# Swapping side chains on a minibinder for an Oceanithermus globin-sensor protein

The target is a globin-sensor domain-containing protein from Oceanithermus, possibly just one domain of it.

Target sequence: MDFHAIAQRAIGDMPPETRFRPEDAEVIRAHRDLILPLAEEYVTSFYDVLFAHEPTRDVFEEGERPEREATQVDFFRRIVEGPHDDEFFAWLAFVGPVHVVRQVSNPMMLAMLDYMVLYVMKKFRGHEDAEAVTEAFVRLGATLGAIISYGYEVAWQEALQNVVGMPPALVQRMVHEEAQRMFPLRSHGAS

The site is mostly helical. Its hydrophobic surface includes Phe3, Phe75, Trp91, Phe94, Val98 and Val101, alongside charged residues such as Glu64, Glu67, Asp74 and Arg102. The 64-residue binder meets it with its third and fourth helices and the loop preceding them.

Starting binder: MSDDDDDDNLTDAELKKMAEEAAAKHPSDAWYFRSVLKTVLKTDNPDGKAFSRKLLIDIIKFFD

Backbone model:
């Protein structure tokens, strides 16, 4: 897999208005003294939620939690500190394929990103820059979700290609055509 | 094409060594290497094993 290509394609499919921006990285940097100290408490809180919910708990092996929390703390610190360059986005692009292998669903991944945004939003409640910080984390979460979910899709299609011996582009076209057959769009006044 | 064929010839033991070396060099990402390696070593499904091996090699090369 080409992780730079995955990241570039995922971001390129997003409208520019929804992407993580250089000014969002500046907002996060300007507040890093309030954001970075959240890393360990946020991760502990998040993992308590994951372990209280059977479908997410069942993703983890016995005794795995300390290493997983440490990985998540490092992940949070990296997405806060940056630099938010092409290598950073390519680094995100392998997370989706790992989730295919670990059977971590895209709903679980999106919930994890949303939990992070909500945690930061709650910390900044009443702060004069709360809106700017929240918006920066919303766009960060959207961009991370786009890259990780697209990487998941690429890996899934590549796995299917290995089973059926078809190119990924052909598989995508076949799935699209079958979906159109199953759920036809109405032709009201359009031709 | 020949480079992909050489990767297919790696033994599980060779791949394990490569993944462990990568995890040691990149401790913040070590779980990703170990997680995929674990699936490579545990799966009985030939297609699942082949996919996980390729993914692990691709991740290792990205960090190389």
């Amino acid at each position: 897999m080409d992780f730079h290509a995955i990241a570039q394609r995922a971001i390129g499919d997003m409208p520019p208005e929804t992407r993580f921006r250089p000014e969002d990285a500046e907002v996060i940097r300007a507040h890093r003294d309030l954001i970075l100290p959240l890393a360990e408490e946020y991760v502990t809180s998040f993992y308590d939620v994951l372990f209280a919910h059977e479908p997410t708990r069942d993703v983890f092996e016995e005794g795995e939690r300390p290493e997983r929390e440490a990985t998540q703390v490092d992940f949070f610190r990296r997405i806060v500190e940056g630099p938010h360059d092409d290598e950073f986005f390519a680094w995100l692009a392998f997370v989706g394929p790992v989730h295919v292998v670990r059977q971590v669903s895209n709903p679980m991944m999106l919930a994890m990103l949303d939990y992070m945004v909500l945690y930061v939003m709650k910390k900044f409640r009443g702060h004069e820059d709360a809106e700017a910080v929240t918006e920066a984390f919303v766009r960060l979460g959207a961009t991370l979700g786009a890259i990780i979910s697209y990487g998941y899709e690429v890996a899934w299609q590549e796995a299917l290609q290995n089973v059926v011996g078809m190119p990924p582009a052909l598989v995508q076209r076949m799935v699209h055509e079958e979906a159109q057959r199953m759920f036809p769009l109405r032709s009201h006044g359009a031709s | 094409m020949s480079d992909d064929d050489d990767d297919d010839n790696l033994t599980d033991a060779e791949l394990k060594k490569m993944a462990e070396e990568a995890a040691a060099k990149h401790p913040s990402d070590a779980w990703y290497f170990r997680s995929v390696l674990k699936t490579v070593l545990k799966t009985d499904n030939p297609d699942g094993k082949a996919f996980s091996r390729k993914l692990l090699i691709d991740i290792i090369k990205f960090f190389d």

Every structure and outcome here comes from prediction, with nothing measured in the laboratory. Swaps are always in the binder, and each trial modifies the best design so far, the incumbent.

## Trial 1: Y32H, F62L, F63L

Tyr32 touches the target's Thr71, Phe94 and Val98, while Phe62 and Phe63 both meet its Trp91. Predicted affinity is lower after these swaps, and the binder cannot be placed reliably. Shrinking all three side chains together may remove too much hydrophobic contact in this background.

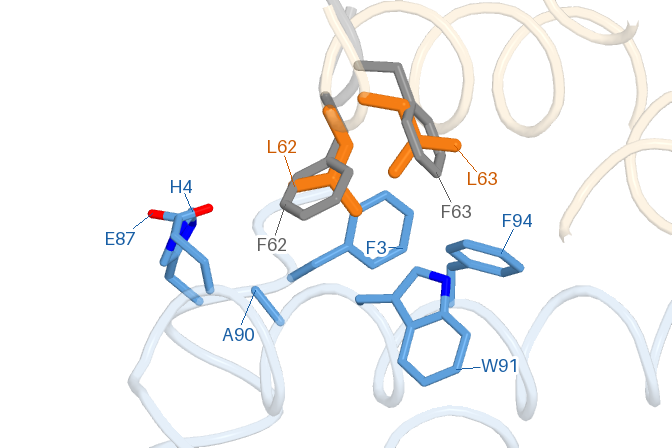
F62L and F63L near target Phe3, Trp91 and Phe94, with old side chains gray, new ones orange and target residues blue. Here and below, any dashes link polar atoms that lie close in one sampled model; the description keeps to bonds found in a majority of the models.

## Trial 2: V36R, F51L

Val36 rests on target Val98, and Phe51 lies among target Met1, Val101, Ala155, Glu158 and Ala159. The result is a large predicted loss, with no dependable pose. A charge against valine or the missing ring could each be responsible.

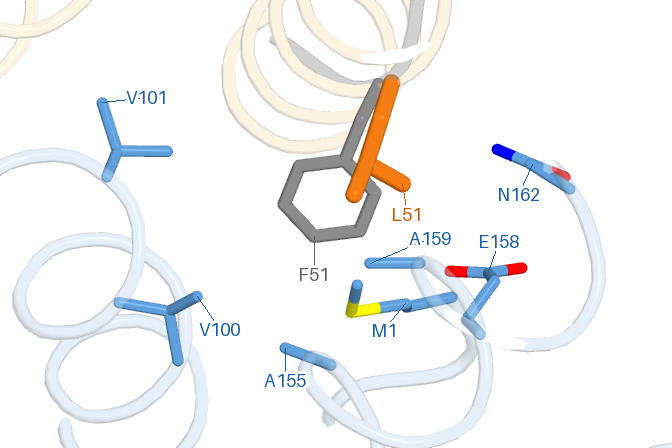
F51L, overlaid on the incumbent's pose, near target Val101, Ala155 and Ala159.

## Trial 3: D29F, F62L

Asp29, in the loop, hydrogen-bonds to target Trp91, and Phe62 touches target Phe3, His4, Ala90 and Trp91. Predicted affinity is essentially unchanged, so the incumbent stays. Phe29 reaches the target's Phe75, Trp91 and Phe94, while Leu62 trades its His4 for Phe94. Contacts lost elsewhere may offset the new aromatic packing.

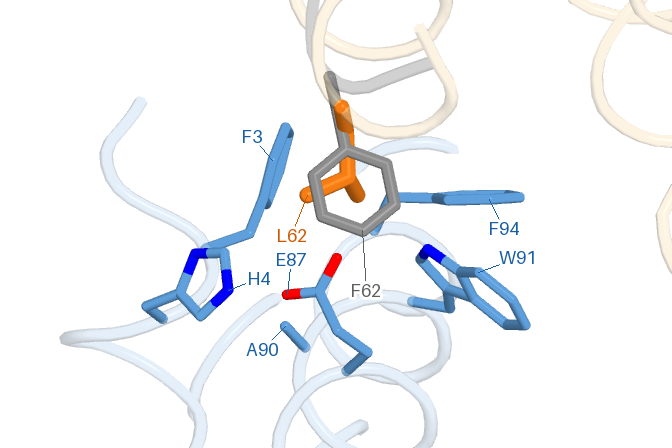
F62L beside target Phe3, His4, Trp91 and Phe94.

## Trial 4: S28R, W31R, F62N

Ser28 touches target Asp74, and Phe62 sits by target Trp91. Trp31 hydrogen-bonds to the target's Glu64 and lies against its Glu67, Arg68, Thr71, Val98 and Arg102. The variant is far less likely to bind, by the model, and its placement is uncertain. Losing two aromatics while adding positive charge near target arginines is a plausible cause.

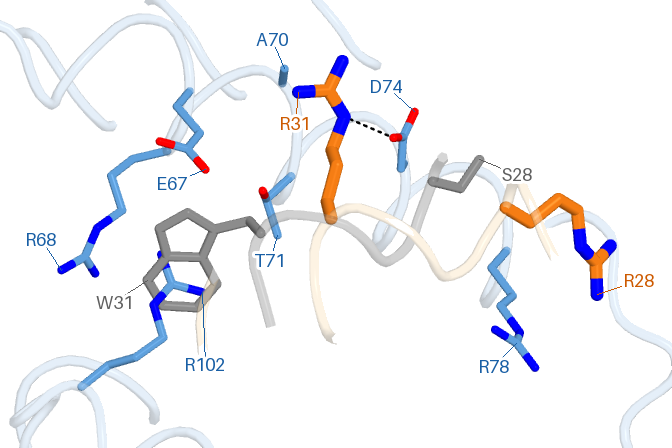
W31R and S28R near target Glu67, Arg68, Asp74 and Arg102.

## Trial 5: S28A, D29F, F63L

Ser28 meets target Asp74, Asp29 bonds to target Trp91, and Phe63 touches target Trp91 and Phe94. Predicted affinity is higher, and this becomes the incumbent. Ala28 adds contact with target Phe75, Phe29 nestles among target Phe75, Trp91, Phe94 and Val95, and Leu63 keeps target Trp91. A less polar loop probably suits this aromatic patch, though D29F also appears in the neutral trial 3 and cannot take sole credit.

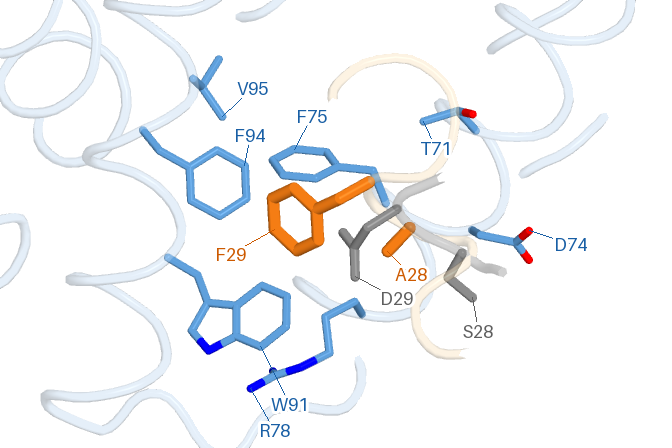
D29F and S28A near target Asp74, Phe75, Trp91 and Phe94.

## Trial 6: A28S, F33K, L63F

Ala28 touches target Asp74 and Phe75, Phe33 target Phe94, and Leu63 target Trp91. These swaps are expected to reduce affinity sharply, and no reliable complex emerges. Two undo earlier changes, and the third puts a charge beside an aromatic surface, so the cause is ambiguous.

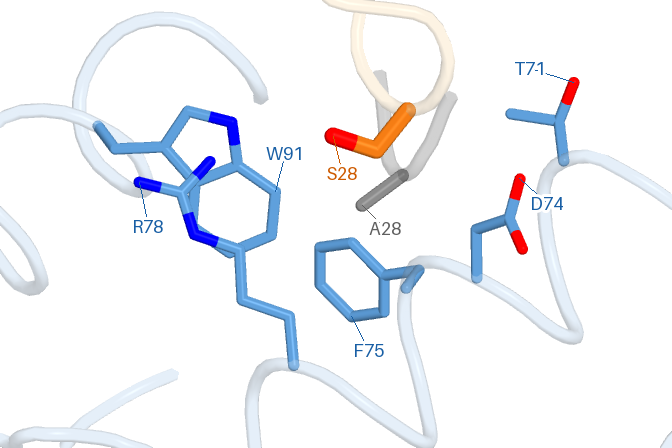
A28S beside target Asp74 and Phe75.

## Trial 7: A30N, F51Y

Ala30 only grazes target Glu67 and Thr71, whereas Phe51 sits against target Val101, Ala155, Glu158 and Ala159. Predicted affinity is much lower, with the pose left unresolved. Tyrosine's hydroxyl may fit poorly in this largely nonpolar spot, although Asn30 could also disturb the third helix.

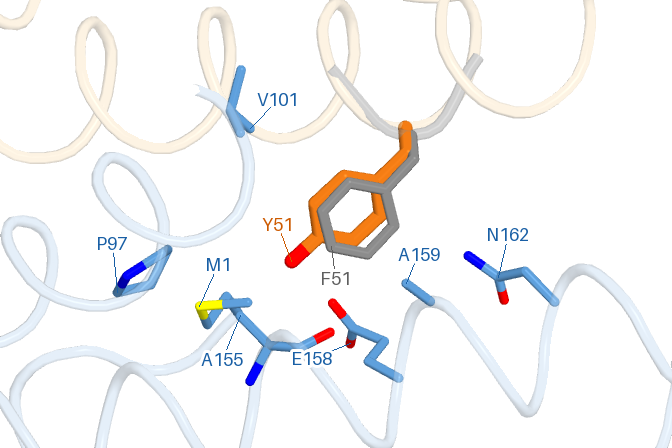
F51Y among target Val101, Ala155, Glu158 and Ala159.

## Trial 8: P27H, F62W

Pro27 leans on target Asp74, and Phe62 contacts target Phe3, His4, Ala90, Trp91 and Phe94. A large predicted loss follows, without a trustworthy pose. Tryptophan may be too big for this space, or histidine may upset the loop.

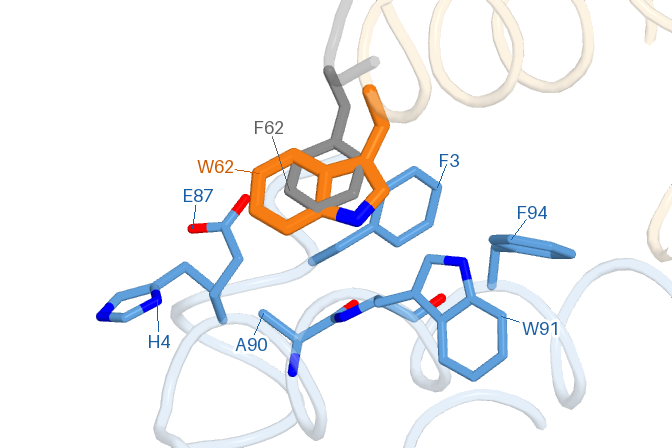
F62W near target Phe3, Ala90, Trp91 and Phe94.

## Trial 9: Y32H, T39V

Tyr32 touches target Thr71, Val95 and Val98, and Thr39 touches target Val101. The pair is expected to enhance affinity and is carried forward. His32 keeps both valine contacts, Val39 stays on target Val101, and binder Ser35 regains a hydrogen bond to target Arg102. Replacing threonine's hydroxyl with a methyl plausibly suits a valine neighbor. Y32H is also part of the loss in trial 1, so its companions seem to matter.

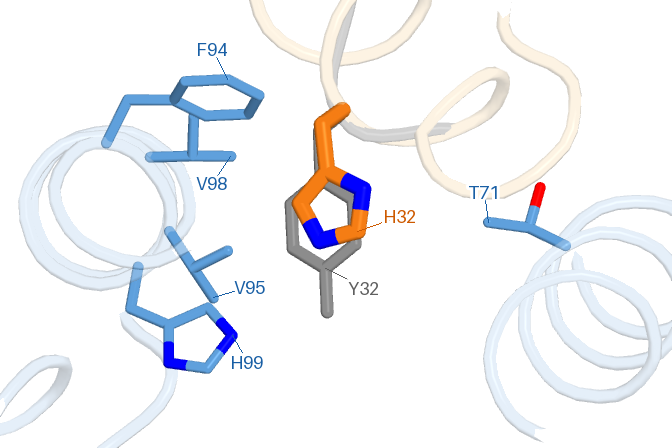
Y32H near target Thr71, Val95 and Val98.

## Trial 10: F33I, D47Y

Neither Phe33 nor Asp47 now makes lasting contact with the target. The swaps bring a predicted gain, and both enter the incumbent. Ile33 stays off the interface, while Tyr47 reaches target Asn162 and Val163. The ring probably extends the contact surface, though isoleucine may help within the binder.

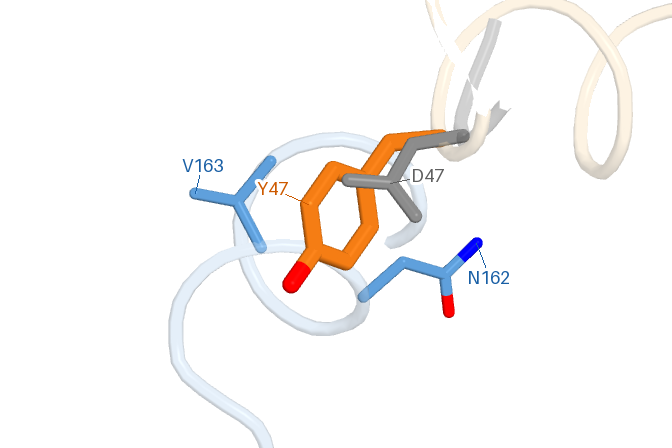
D47Y beside target Asn162 and Val163.

## Trial 11: S35E, D58V

Ser35 hydrogen-bonds to target Arg102, and Asp58 to the backbone of target Met1. Predicted affinity falls steeply. Glu35 forms a salt bridge with target Arg102 but also approaches the like charge of target Glu67. Val58 touches target Phe3 and Phe94 but cannot make the hydrogen bond. The binder shifts, and its Pro27 and Ala28 leave target Asp74. The salt bridge apparently cannot pay for these disruptions.

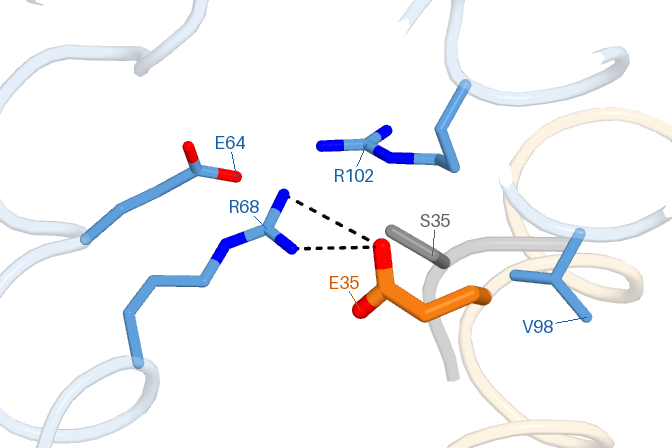
S35E near target Glu64, Arg68, Val98 and Arg102.

## Trial 12: R34P, L55P

Arg34 forms a salt bridge with target Glu67, and Leu55 rests on target Pro97. By the model, binding becomes far less likely, and no pose is credible. Both positions are helical, so proline, which lacks a backbone NH, probably distorts both contact helices.

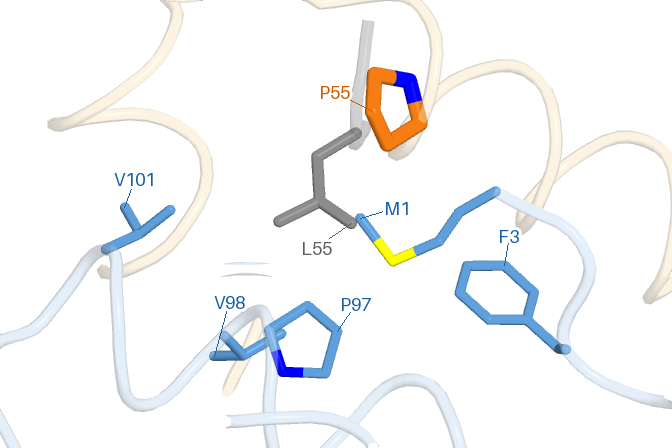
L55P, overlaid on the incumbent's pose, near target Phe3 and Pro97.

## Trial 13: F62L, D64Q

Phe62 touches target Phe3, His4, Ala90 and Trp91, while the terminal Asp64 has no stable partner. Predicted affinity rises, making this the incumbent. Leu62 again trades target His4 for Phe94, and binder Leu55 gains target Phe3. Gln64 stays free but removes a negative charge, which may help near an acidic target. Given trials 1 and 3, any benefit of leucine seems to depend on context.

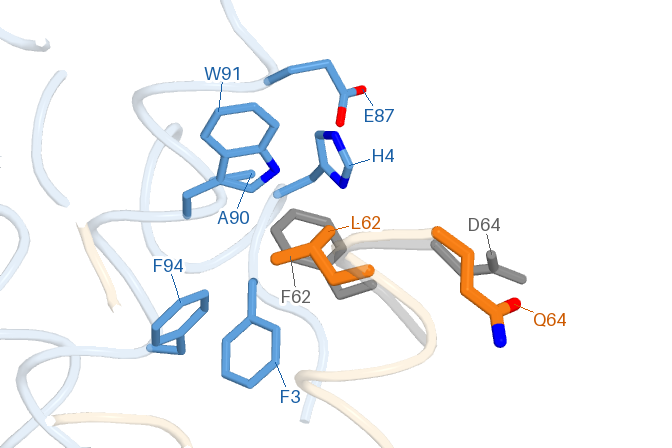
F62L and D64Q, with target Phe3, Ala90, Trp91 and Phe94.

## Trial 14: P27L, A28Y, L62A

Pro27 and Ala28 touch target Asp74, and Leu62 lies among target Phe3, Ala90, Trp91 and Phe94. The predicted loss is large. Leu27 keeps target Asp74, and Tyr28 extends to target Arg78 and Trp91. Ala62 bonds through its backbone to target Trp91 but packs only against target Phe3, and binder Trp31 loses target Glu67. A bulkier loop and an underfilled hollow may both contribute.

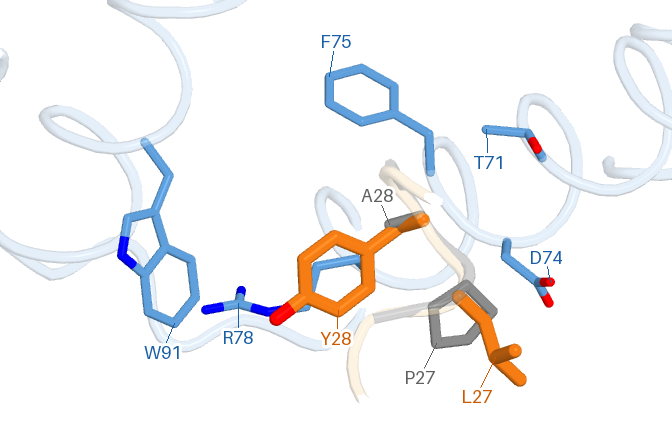
A28Y and P27L near target Asp74, Phe75, Arg78 and Trp91.

## Trial 15: P27I, R34K

Pro27 contacts target Asp74, and Arg34 pairs with target Glu67. This combination is expected to reduce affinity greatly. Yet Lys34 keeps the salt bridge, and Ile27 keeps target Asp74 while adding a backbone hydrogen bond to target Thr71. Binder Trp31 again loses target Glu67, but the contacts do not explain so large a drop.

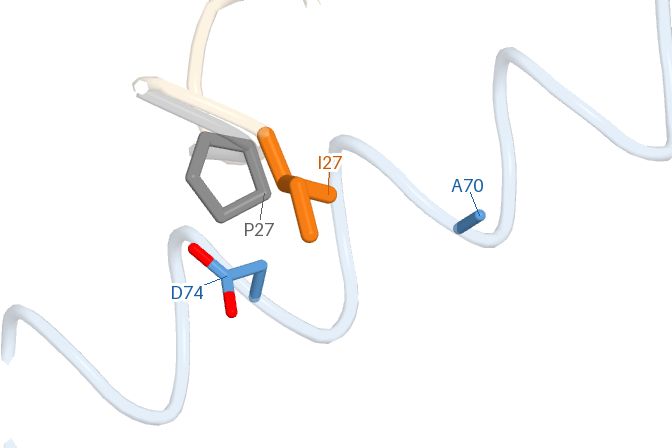
P27I beside target Ala70 and Asp74.

## Trial 16: P27S, K42E

Pro27 sits on target Asp74, and Lys42 just brushes target Glu61. Predicted affinity holds about level, and the incumbent remains. Ser27 hydrogen-bonds to target Asp74, Glu42 makes no lasting contact, and binder Lys38 loses its salt bridge to target Glu64. Either these changes balance or both positions tolerate them.

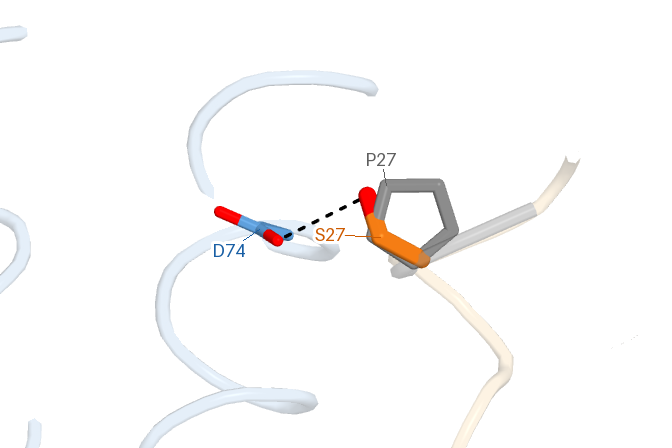
P27S beside target Asp74.

## The final design

The best design comes from trial 13 and carries S28A, D29F, Y32H, F33I, T39V, D47Y, F62L, F63L and D64Q. Its predicted affinity is far above the start's, and its interface is modelled with confidence.

Final binder: MSDDDDDDNLTDAELKKMAEEAAAKHPAFAWHIRSVLKVVLKTDNPYGKAFSRKLLIDIIKLLQ

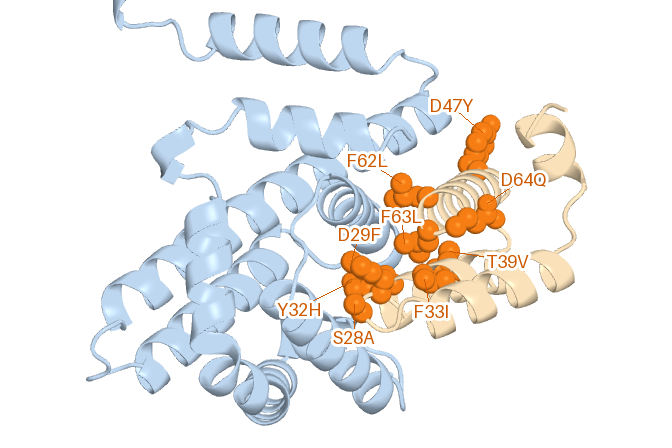
The final complex, with the target pale blue, the binder pale orange and side chains that differ from the start as orange spheres.

## What the target wants

The predictions favor hydrophobic coverage of the target's Phe3, Phe75, Trp91 and Phe94, supplied by binder Ala28, Phe29, Leu55, Ile59, Leu62 and Leu63. They favor compact nonpolar residues at binder positions 36 and 39 against target Val98 and Val101, with His32 alongside. Phe51 beside target Ala155 and Ala159, and Tyr47 at target Asn162, extend that surface.

On the polar side, the favored design keeps Trp31 bonded to target Glu64, Arg34 and Lys38 facing target glutamates, Ser35 on target Arg102, and Asp58 on the backbone of target Met1.

The predictions disfavor helical prolines, bulky residues at binder positions 27 and 28, charges against hydrophobic surface, and replacing Trp31 or Phe51. At binder position 62, alanine, asparagine and tryptophan all accompany large predicted losses. Because no swap is tested alone, these preferences are inferred from combinations.